The target is a minor tail protein, a type of component found in bacteriophage tails. The antibody Fv followed here sits on a patch of strands and loops rich in small side chains, where the target's backbone is within easy reach for hydrogen bonding.

Target sequence: MAVGRRFHSVTQRLTGAPVATGDTVVWRAPWPCRVTHIRAYRTGGAANAVNAKINSTNVLSANLTAGSSAFASGATDQTDDAGVGSGKMAAGDVLAFTVVSGDGTLLVLQADIEIDKDVTEL

Starting Fv: VH: QVQLKESGPGLVAPSQSLSITCTVSGFSLKHFQVSWIRQPPGKGLEWLGVIQGDGSAHYNSAFLSRLSISKDNSKSQVFLKMNSLQTDDTAIYYCVRISNNGLDVWGAGTTVTVSS VL: DVLMTQTPLSLPVSLGDQASISCRSSQSLVAGGGYSLLEWYLQKPGQSPQLLIYKASDRASGVPDRFSGSGSGTDFTLKINRVEAEDLGLYYCFQDIYMPWTFGGGTKLEIK

The predicted pose of the binder on its target:
């Protein structure tokens, strides 16, 4: 059951002609948590590829191509099994969005974050 | 162990539709992306498209009007459909897992021959 | 579309030779964060392609250190220090930074 879990989202809106590539730091985790999804929406241009980083490590196992008619989403492996980034963040870890490539003029980026209720007392 | 296996019709008549099923094991289609790539006889590799974890798909513009990629996460299957086949669509068709390290696991491929 | 040009198309070698394969892209493959998103694949006779190099220079798991990748931006090189019989086959470069994703035309490594 998801009862007793808390959810947070981190969003960023980028504009440009085109939106610049590179990393943008968007959040420092105040408590342990997990990024569950990265979501991306683009207008203008032909395509954008995105990812995110926890500190210096990619969040998604492969770069996400932004959606143009709806958000596209990439999921982390919410188990601790090998082969896919788990999205785990310790307190003090830094989340950044990465614009990998592309020529969009608007990007809307979102990270979905799940917080265990036991960690919110820190 | 991560595996992908293509299953297709073998022989298809011109102007008909192609359907290929890729069955995956050892990983979740919710977390990984799968690409379709083909190789005509004696020729190089050609990227067709990709389906992302959320079911969104992106296609090579050369095929956009006649290509559809979909999946069923619960069956661990990815589907390729291509309409209006011609003889130059004869090729080996591969499904391939994508990671940050590139096209990291390939299926064995399935040969499709378009002939009357 | 990003055009990927490989040279040579055919590379005859003797076992133990050094081999060098070039890939040139029509656009820079530098991604945000400074990495070049360029990969090399080997297709041995009768087999599916297999990943050798990613991010232009990083070897995939299990790939011998006689394989090395170099280059950035638009010019890339795959080198094989001492060619072995198992290295023979078709080599492809590939970019997955810009859609449509594109392969080079291939280079056949074969015995003289």
């Amino acid at each position: 059951m998801a009862v007793g879990r808390r959810f947070h989202s981190v969003t960023q809106r980028l504009t440009g002609a085109p939106v610049a590539t590179g990393d943008t730091v968007v959040w420092r985790a105040p408590w342990p948590c997990r990024v569950t999804h990265i979501r991306a929406y683009r207008t203008g241009g032909a395509a954008n590829a995105v990812n995110a980083k926890i500190n210096s490590t990619n969040v998604l196992s492969a770069n996400l191509t932004a959606g143009s008619s709806a958000f596209a989403s990439g999921a982390t492996d919410q188990t601790d099994d090998a082969g896919v980034g788990s999205g785990k963040m310790a307190a003090g870890d830094v989340l950044a969005f990465t614009v990998v490539s592309g020529d969009g003029t608007l990007l809307v980026l979102q990270a979905d974050i799940e917080i265990d209720k036991d960690v919110t007392e820190l | 162990q991560v595996q992908l296996k293509e299953s297709g019709p073998g022989l298809v008549a011109p102007s008909q539709s192609l359907s290929i099923t890729c069955t995956v094991s050892g990983f979740s289609l919710k977390h990984f992306q799968v690409s379709w790539i083909r190789q005509p006889p004696g020729k190089g590799l050609e990227w067709l498209g990709v389906i992302q974890g959320d079911g969104s798909a992106h296609y090579n513009s050369a095929f956009l009007s006649r290509l559809s990629i979909s999946k069923d996460n619960s069956k661990s299957q990815v589907f390729l459909k291509m309409n209006s086949l011609q003889t130059d669509d004869t090729a080996i068709y591969y499904c391939v897992r994508i990671s940050n390290n590139g096209l990291d696991v390939w299926g064995a491929g399935t040969t499709v021959t378009v002939s009357s | 579309d990003v055009l990927m040009t490989q040279t040579p198309l055919s590379l005859p070698v003797s076992l133990g030779d050094q081999a060098s394969i070039s890939c040139r892209s029509s656009q820079s493959l530098v991604a945000g964060g400074g990495y070049s998103l360029l990969e090399w694949y080997l297709q041995k006779p009768g087999q599916s392609p297999q990943l050798l190099i990613y991010k232009a220079s990083d070897r995939a798991s299990g790939v011998p250190d006689r394989f090395s990748g170099s280059g950035s931006g638009t010019d890339f090189t795959l080198k094989i220090n001492r060619v072995e019989a198992e290295d023979l086959g078709l080599y492809y470069c590939f970019q997955d930074i810009y859609m449509p994703w594109t392969f080079g035309g291939g280079t056949k490594l074969e015995i003289k």

All structures and outcomes here are computed rather than measured, with each edit judged by how it changes a predicted interface. Residues are numbered sequentially along each chain, not by an antibody scheme. Each variant is made from the best design so far, called the parent sequence.

## Variant 1

In heavy-chain His58→Gln + Ser99→Asn, the original histidine rests against target Thr65, while the serine grazes target Ser61 and Ala62. If tested, this pair should come out far behind the parent sequence. No reliable complex is predicted, and either edit could be responsible.

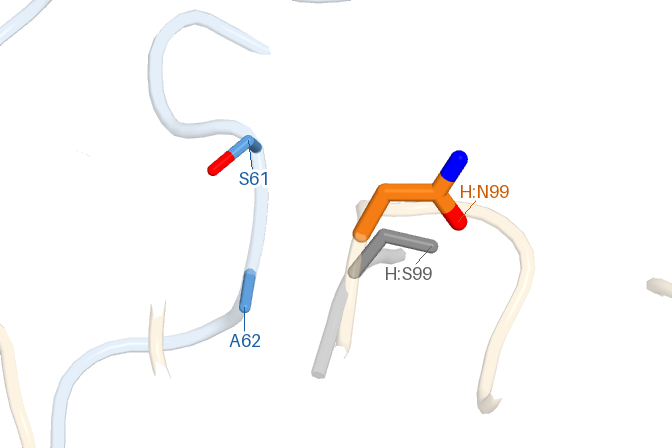
Heavy-chain Ser99→Asn beside target Ser61 and Ala62, with the old side chain gray, the new one orange and target residues blue. Throughout, dashed lines are the polar contacts of just the one model drawn; the description keeps to bonds found in a majority of the models.

## Variant 2

Heavy-chain Gln52→Trp joins light-chain Ala31→Phe + Gly32→His + Ile97→His. The glutamine hydrogen-bonds to the backbone of target Thr65, and the alanine skims target Val100. The glycine and isoleucine use their backbones to bond with target Val100 and Ser101, respectively.

Together, these edits are predicted to impair binding severely, leaving no dependable arrangement of the partners. So many new rings may crowd the interface.

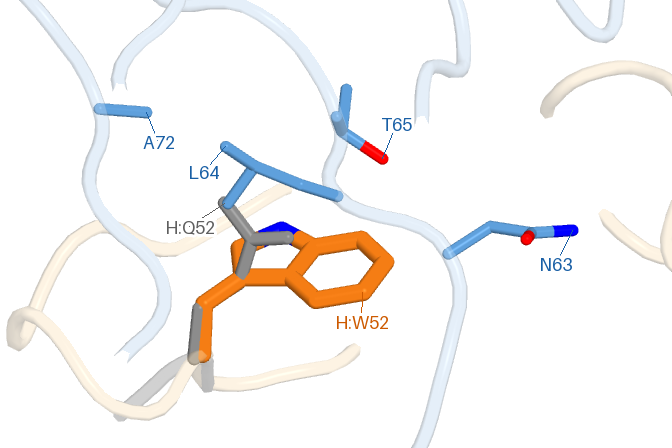
Heavy-chain Gln52→Trp near target Asn63, Leu64 and Thr65.

## Variant 3

Heavy-chain Lys30→Gln + Phe32→Leu + Ser56→Glu comes with light-chain Gly32→Asn. The phenylalanine leans on target Ser61 and the glycine bonds to target Val100, while the lysine and serine only brush target Ala75 and Ala72.

Predicted affinity after these edits is sharply reduced. The antibody's placement becomes uncertain, so the contacts cannot identify a cause.

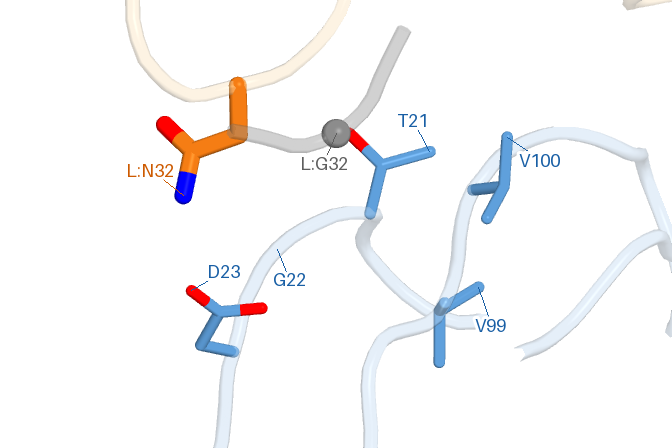
Light-chain Gly32→Asn near target Gly22, Val99 and Val100.

## Variant 4

Light-chain Ile97→Ala trims a CDR-L3 residue that both presses against target Ser101 and hydrogen-bonds to it through the backbone. Modelled affinity is improved over the parent sequence, and the edit is carried forward.

Alanine gives up the packing but keeps the bond, and light-chain Ala31 now settles against target Val100. A smaller side chain may let the light chain approach this strand more closely.

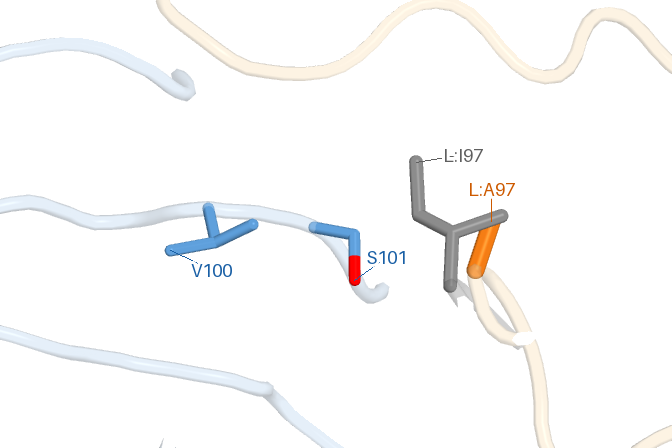
Light-chain Ile97→Ala beside target Val100 and Ser101.

## Variant 5

Heavy-chain Asp54→Ile replaces a CDR-H2 aspartate that lies against target Ala72 and Ser73 and hydrogen-bonds to the latter's backbone. In a test, this variant would be expected to fall far behind the parent sequence.

No convincing complex emerges. Isoleucine's side chain cannot accept a hydrogen bond, so it probably leaves the target backbone without a polar partner.

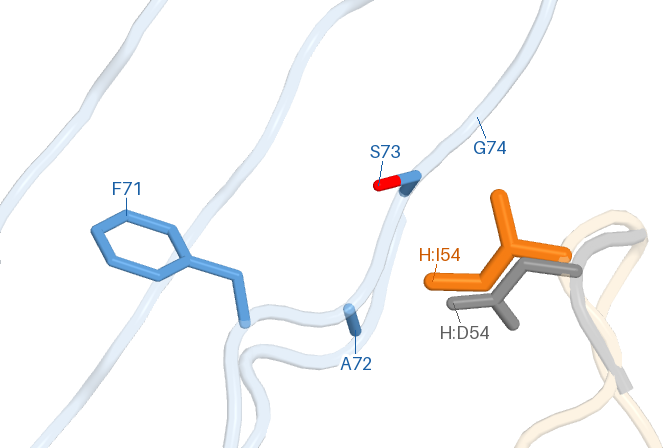
Heavy-chain Asp54→Ile beside target Ala72 and Ser73.

## Variant 6

Heavy-chain Gln52→Thr + light-chain Met99→Phe alters two neighbors of target Thr65. The glutamine bonds to its backbone, while the methionine touches both it and target Ala47.

The pair is predicted to weaken binding greatly, and the docking is uncertain. Threonine may be too short to make the bond, or phenylalanine too rigid to replace methionine.

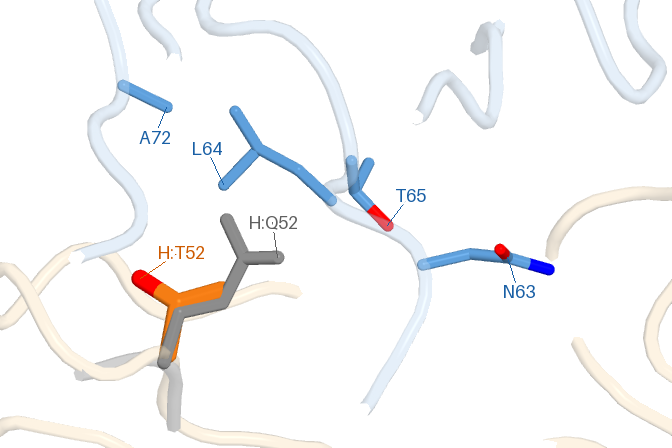
Heavy-chain Gln52→Thr near target Leu64 and Thr65.

## Variant 7

Heavy-chain His31→Arg + Gln33→Asn changes CDR-H1. The histidine lies along target Ala75, Thr76 and Asp77, with hydrogen bonds to target Ser61 and Thr76. The glutamine contacts target Ala62 and bonds to the backbone of target Asn63.

Computed affinity is improved, and both edits enter the parent sequence. Arginine loses histidine's hydrogen bonds but stays against target Thr76 and forms a salt bridge with target Asp77. The shorter asparagine keeps glutamine's bond. Charge pairing plausibly explains the gain, though neither edit is tried alone.

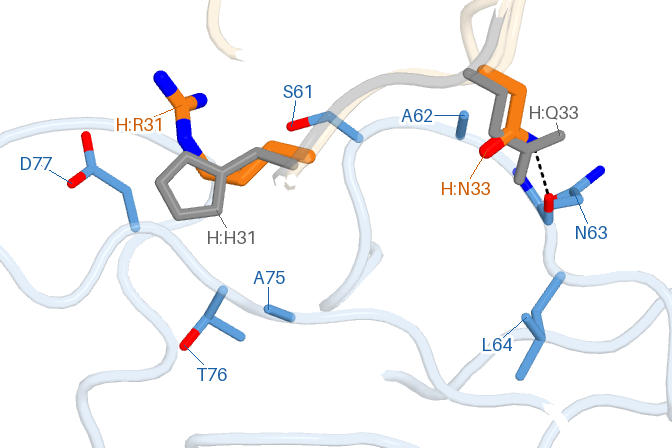
Heavy-chain His31→Arg + Gln33→Asn with target Asn63, Thr76 and Asp77.

## Variant 8

Heavy-chain Ile98→Val accompanies light-chain Ala31→Gly + Gly32→Tyr + Ala60→Phe. The isoleucine grazes target Ala62. In the light chain, Ala31 rests on target Val100, Gly32 bonds to that residue's backbone, and Ala60 has no consistent target contact.

Affinity is predicted to improve over the parent sequence, so all four edits stay. Tyrosine preserves the backbone bond, lies against target Ala20, Val99 and Ser101, and hydrogen-bonds to the backbone of target Gly102. The other new residues touch the target little or not at all. Tyrosine's added reach is a likely contributor, but the neighboring glycine could also help the loop adjust.

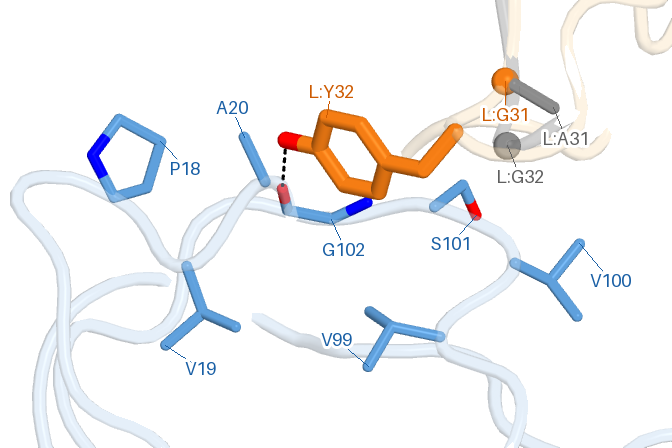
Light-chain Ala31→Gly + Gly32→Tyr with target Ala20 and Val99 through Gly102.

## Variant 9

Heavy-chain Arg31→Trp + Ser56→His joins light-chain Gly31→Arg + Tyr98→Lys. The original arginine pairs with target Asp77, and the tyrosine rests on target Gly102. The serine and glycine skim target Ala72 and Val100.

If tested, this combination should trail the parent sequence badly. It yields no trustworthy complex. Losing the salt bridge and crowding CDR-L1 are both possible causes.

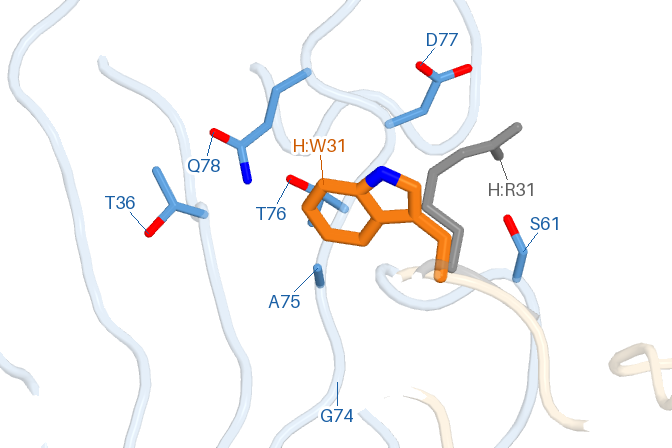
Heavy-chain Arg31→Trp near target Thr76 and Asp77.

## Variant 10

Heavy-chain Asp54→Val + light-chain Ala97→Gln replaces residues that hydrogen-bond to target Ser73 and Ser101, respectively. Expected affinity is greatly reduced, with no clear binding geometry. Valine, like isoleucine, cannot supply the aspartate's bond, though the larger glutamine may contribute too.

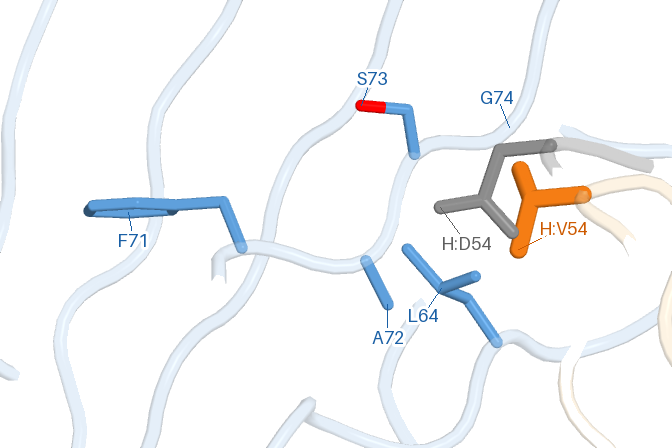
Heavy-chain Asp54→Val beside target Ala72 and Ser73.

## Variant 11

Heavy-chain Arg31→Thr + Asp54→Leu changes the partners of target Asp77 and Ser73. Modelled affinity is much diminished versus the parent sequence, and the complex is poorly defined. Removing a salt bridge and a hydrogen bond together probably costs too much, though their shares cannot be separated.

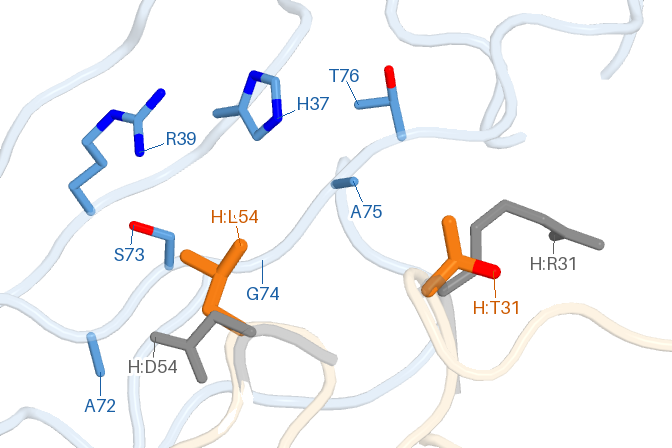
Heavy-chain Arg31→Thr + Asp54→Leu with target Ala72 through Thr76.

## Variant 12

Heavy-chain Asn100→Val edits a CDR-H3 residue nestled against target Ser61 and Ala62. Its side chain hydrogen-bonds to target Asn51 and the backbones of target Leu60, Ser61 and Asn63.

The edit is predicted to have little effect on binding, and the parent sequence keeps asparagine. Valine loses the side-chain bonds but retains the packing and a backbone-to-backbone bond with target Ser61. Perhaps asparagine's bonds only just repay the cost of stripping water from its amide.

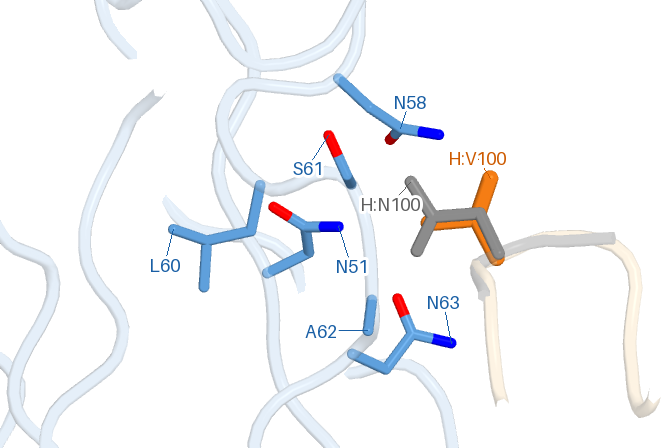
Heavy-chain Asn100→Val with target Asn51, Ser61 and Ala62.

## Variant 13

Light-chain Ala97→Leu enlarges the residue whose backbone bonds to target Ser101. If tested, it should come out behind the parent sequence.

Leucine touches that serine but loses the bond, and heavy-chain Asn100 loses its bond to target Asn51. As with the original isoleucine, bulk here seems to hinder a close fit.

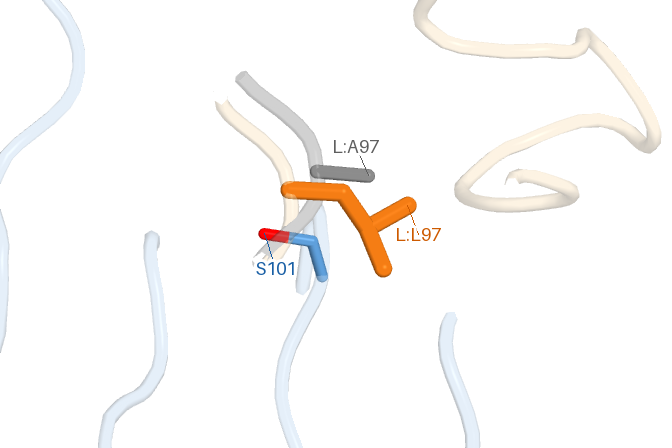
Light-chain Ala97→Leu beside target Ser101.

## Variant 14

Heavy-chain Lys30→Arg + Asp54→Lys + Asn100→Asp comes with light-chain Asp96→Tyr. Heavy-chain Asp54 bonds to target Ser73, and the asparagine to the loop around target Ser61. The lysine and light-chain aspartate only brush target Ala75 and Ser101.

These edits are predicted to impair binding heavily, leaving no credible docking. Charge reversal at heavy-chain position 54 is a reasonable suspect, but it is not isolated.

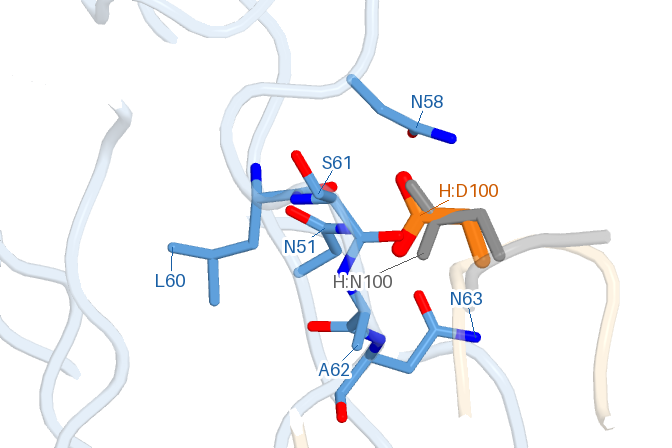
Heavy-chain Asn100→Asp with target Asn51, Ser61 and Asn63.

## Variant 15

Light-chain Tyr32→Arg + Tyr35→Phe replaces two CDR-L1 tyrosines. The first covers target Ala20, Val99 and Ser101, while the second grazes target Val100. Predicted affinity after the pair is reduced.

Arginine keeps the backbone bond to target Val100 but shifts to target Gly22 and Thr98, close to positively charged target Lys53. Phenylalanine makes no lasting contact. Charge repulsion may explain the loss, although the missing hydroxyl at light-chain position 35 could matter too.

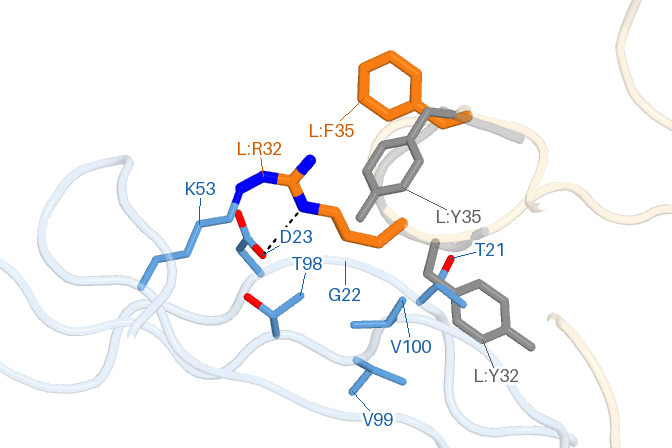
Light-chain Tyr32→Arg + Tyr35→Phe with target Gly22, Lys53 and Val100.

## Variant 16

Light-chain Gly31→Arg adds a long, charged side chain where glycine lightly touches target Val100. Computed affinity is far below that of the parent sequence, with no reliable complex.

The loop may lack room for arginine or depend on glycine's flexibility. This edit alone could account for the result of variant 9.

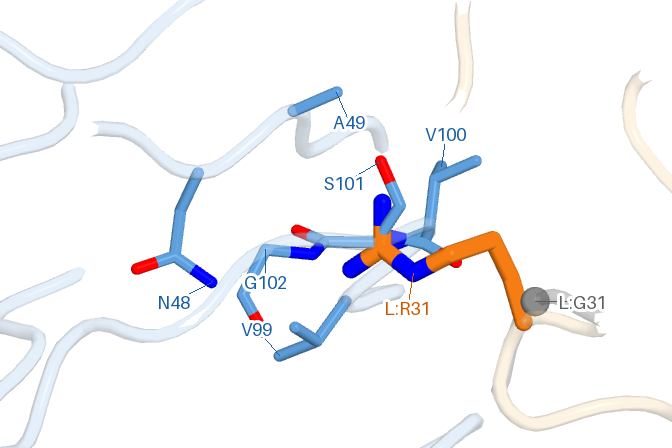
Light-chain Gly31→Arg near target Val100 and Ser101.

## Variant 17

Light-chain Tyr32→His swaps the ring lying against target Ala20, Val99 and Ser101 for a smaller one. If tested, it should come out about level with the parent sequence, which keeps tyrosine.

Histidine retains the backbone bond to target Val100, contacts target Gly22 and Thr98, and hydrogen-bonds to target Asp23 and Lys53. These new partners appear to compensate for the old ones.

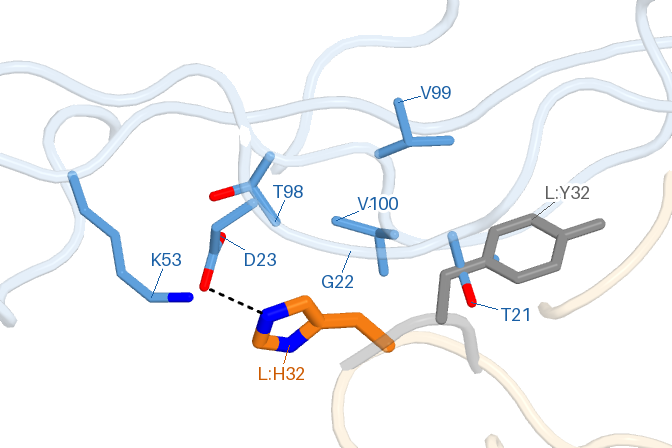
Light-chain Tyr32→His with target Asp23, Lys53 and Val100.

## The resulting design

The best design is variant 8, predicted to bind far better than the starting Fv. It carries heavy-chain His31→Arg + Gln33→Asn + Ile98→Val and light-chain Ala31→Gly + Gly32→Tyr + Ala60→Phe + Ile97→Ala.

Final Fv: VH: QVQLKESGPGLVAPSQSLSITCTVSGFSLKRFNVSWIRQPPGKGLEWLGVIQGDGSAHYNSAFLSRLSISKDNSKSQVFLKMNSLQTDDTAIYYCVRVSNNGLDVWGAGTTVTVSS VL: DVLMTQTPLSLPVSLGDQASISCRSSQSLVGYGGYSLLEWYLQKPGQSPQLLIYKASDRFSGVPDRFSGSGSGTDFTLKINRVEAEDLGLYYCFQDAYMPWTFGGGTKLEIK

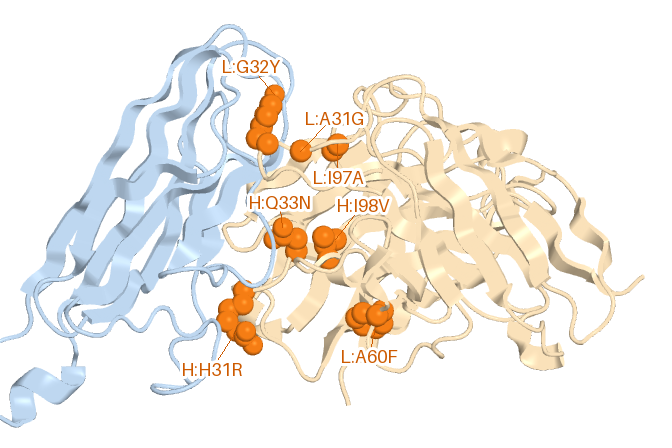
The final complex, with the target pale blue, the binder pale orange and side chains that differ from the start as orange spheres.

## What this target wants

The predictions favor a binder that satisfies the target's exposed backbone. In the heavy chain, the clearest case is Asp54 at target Ser73. Heavy-chain Asn33 and Gln52 make similar bonds to target Asn63 and Thr65, and heavy-chain Arg31 offers a positive charge to target Asp77, though these positions are only edited in combinations. Heavy-chain position 100 accepts asparagine or valine, both preserving the packing and backbone bond at target Ser61.

In the light chain, the predictions favor small residues at positions 31 and 97, close to target Val100 and Ser101, and a polar ring, tyrosine or histidine, at position 32. They argue against arginine at light-chain position 31, bulk at light-chain position 97 and hydrophobic replacements for heavy-chain Asp54. More tentatively, they also favor keeping positive charge away from target Lys53.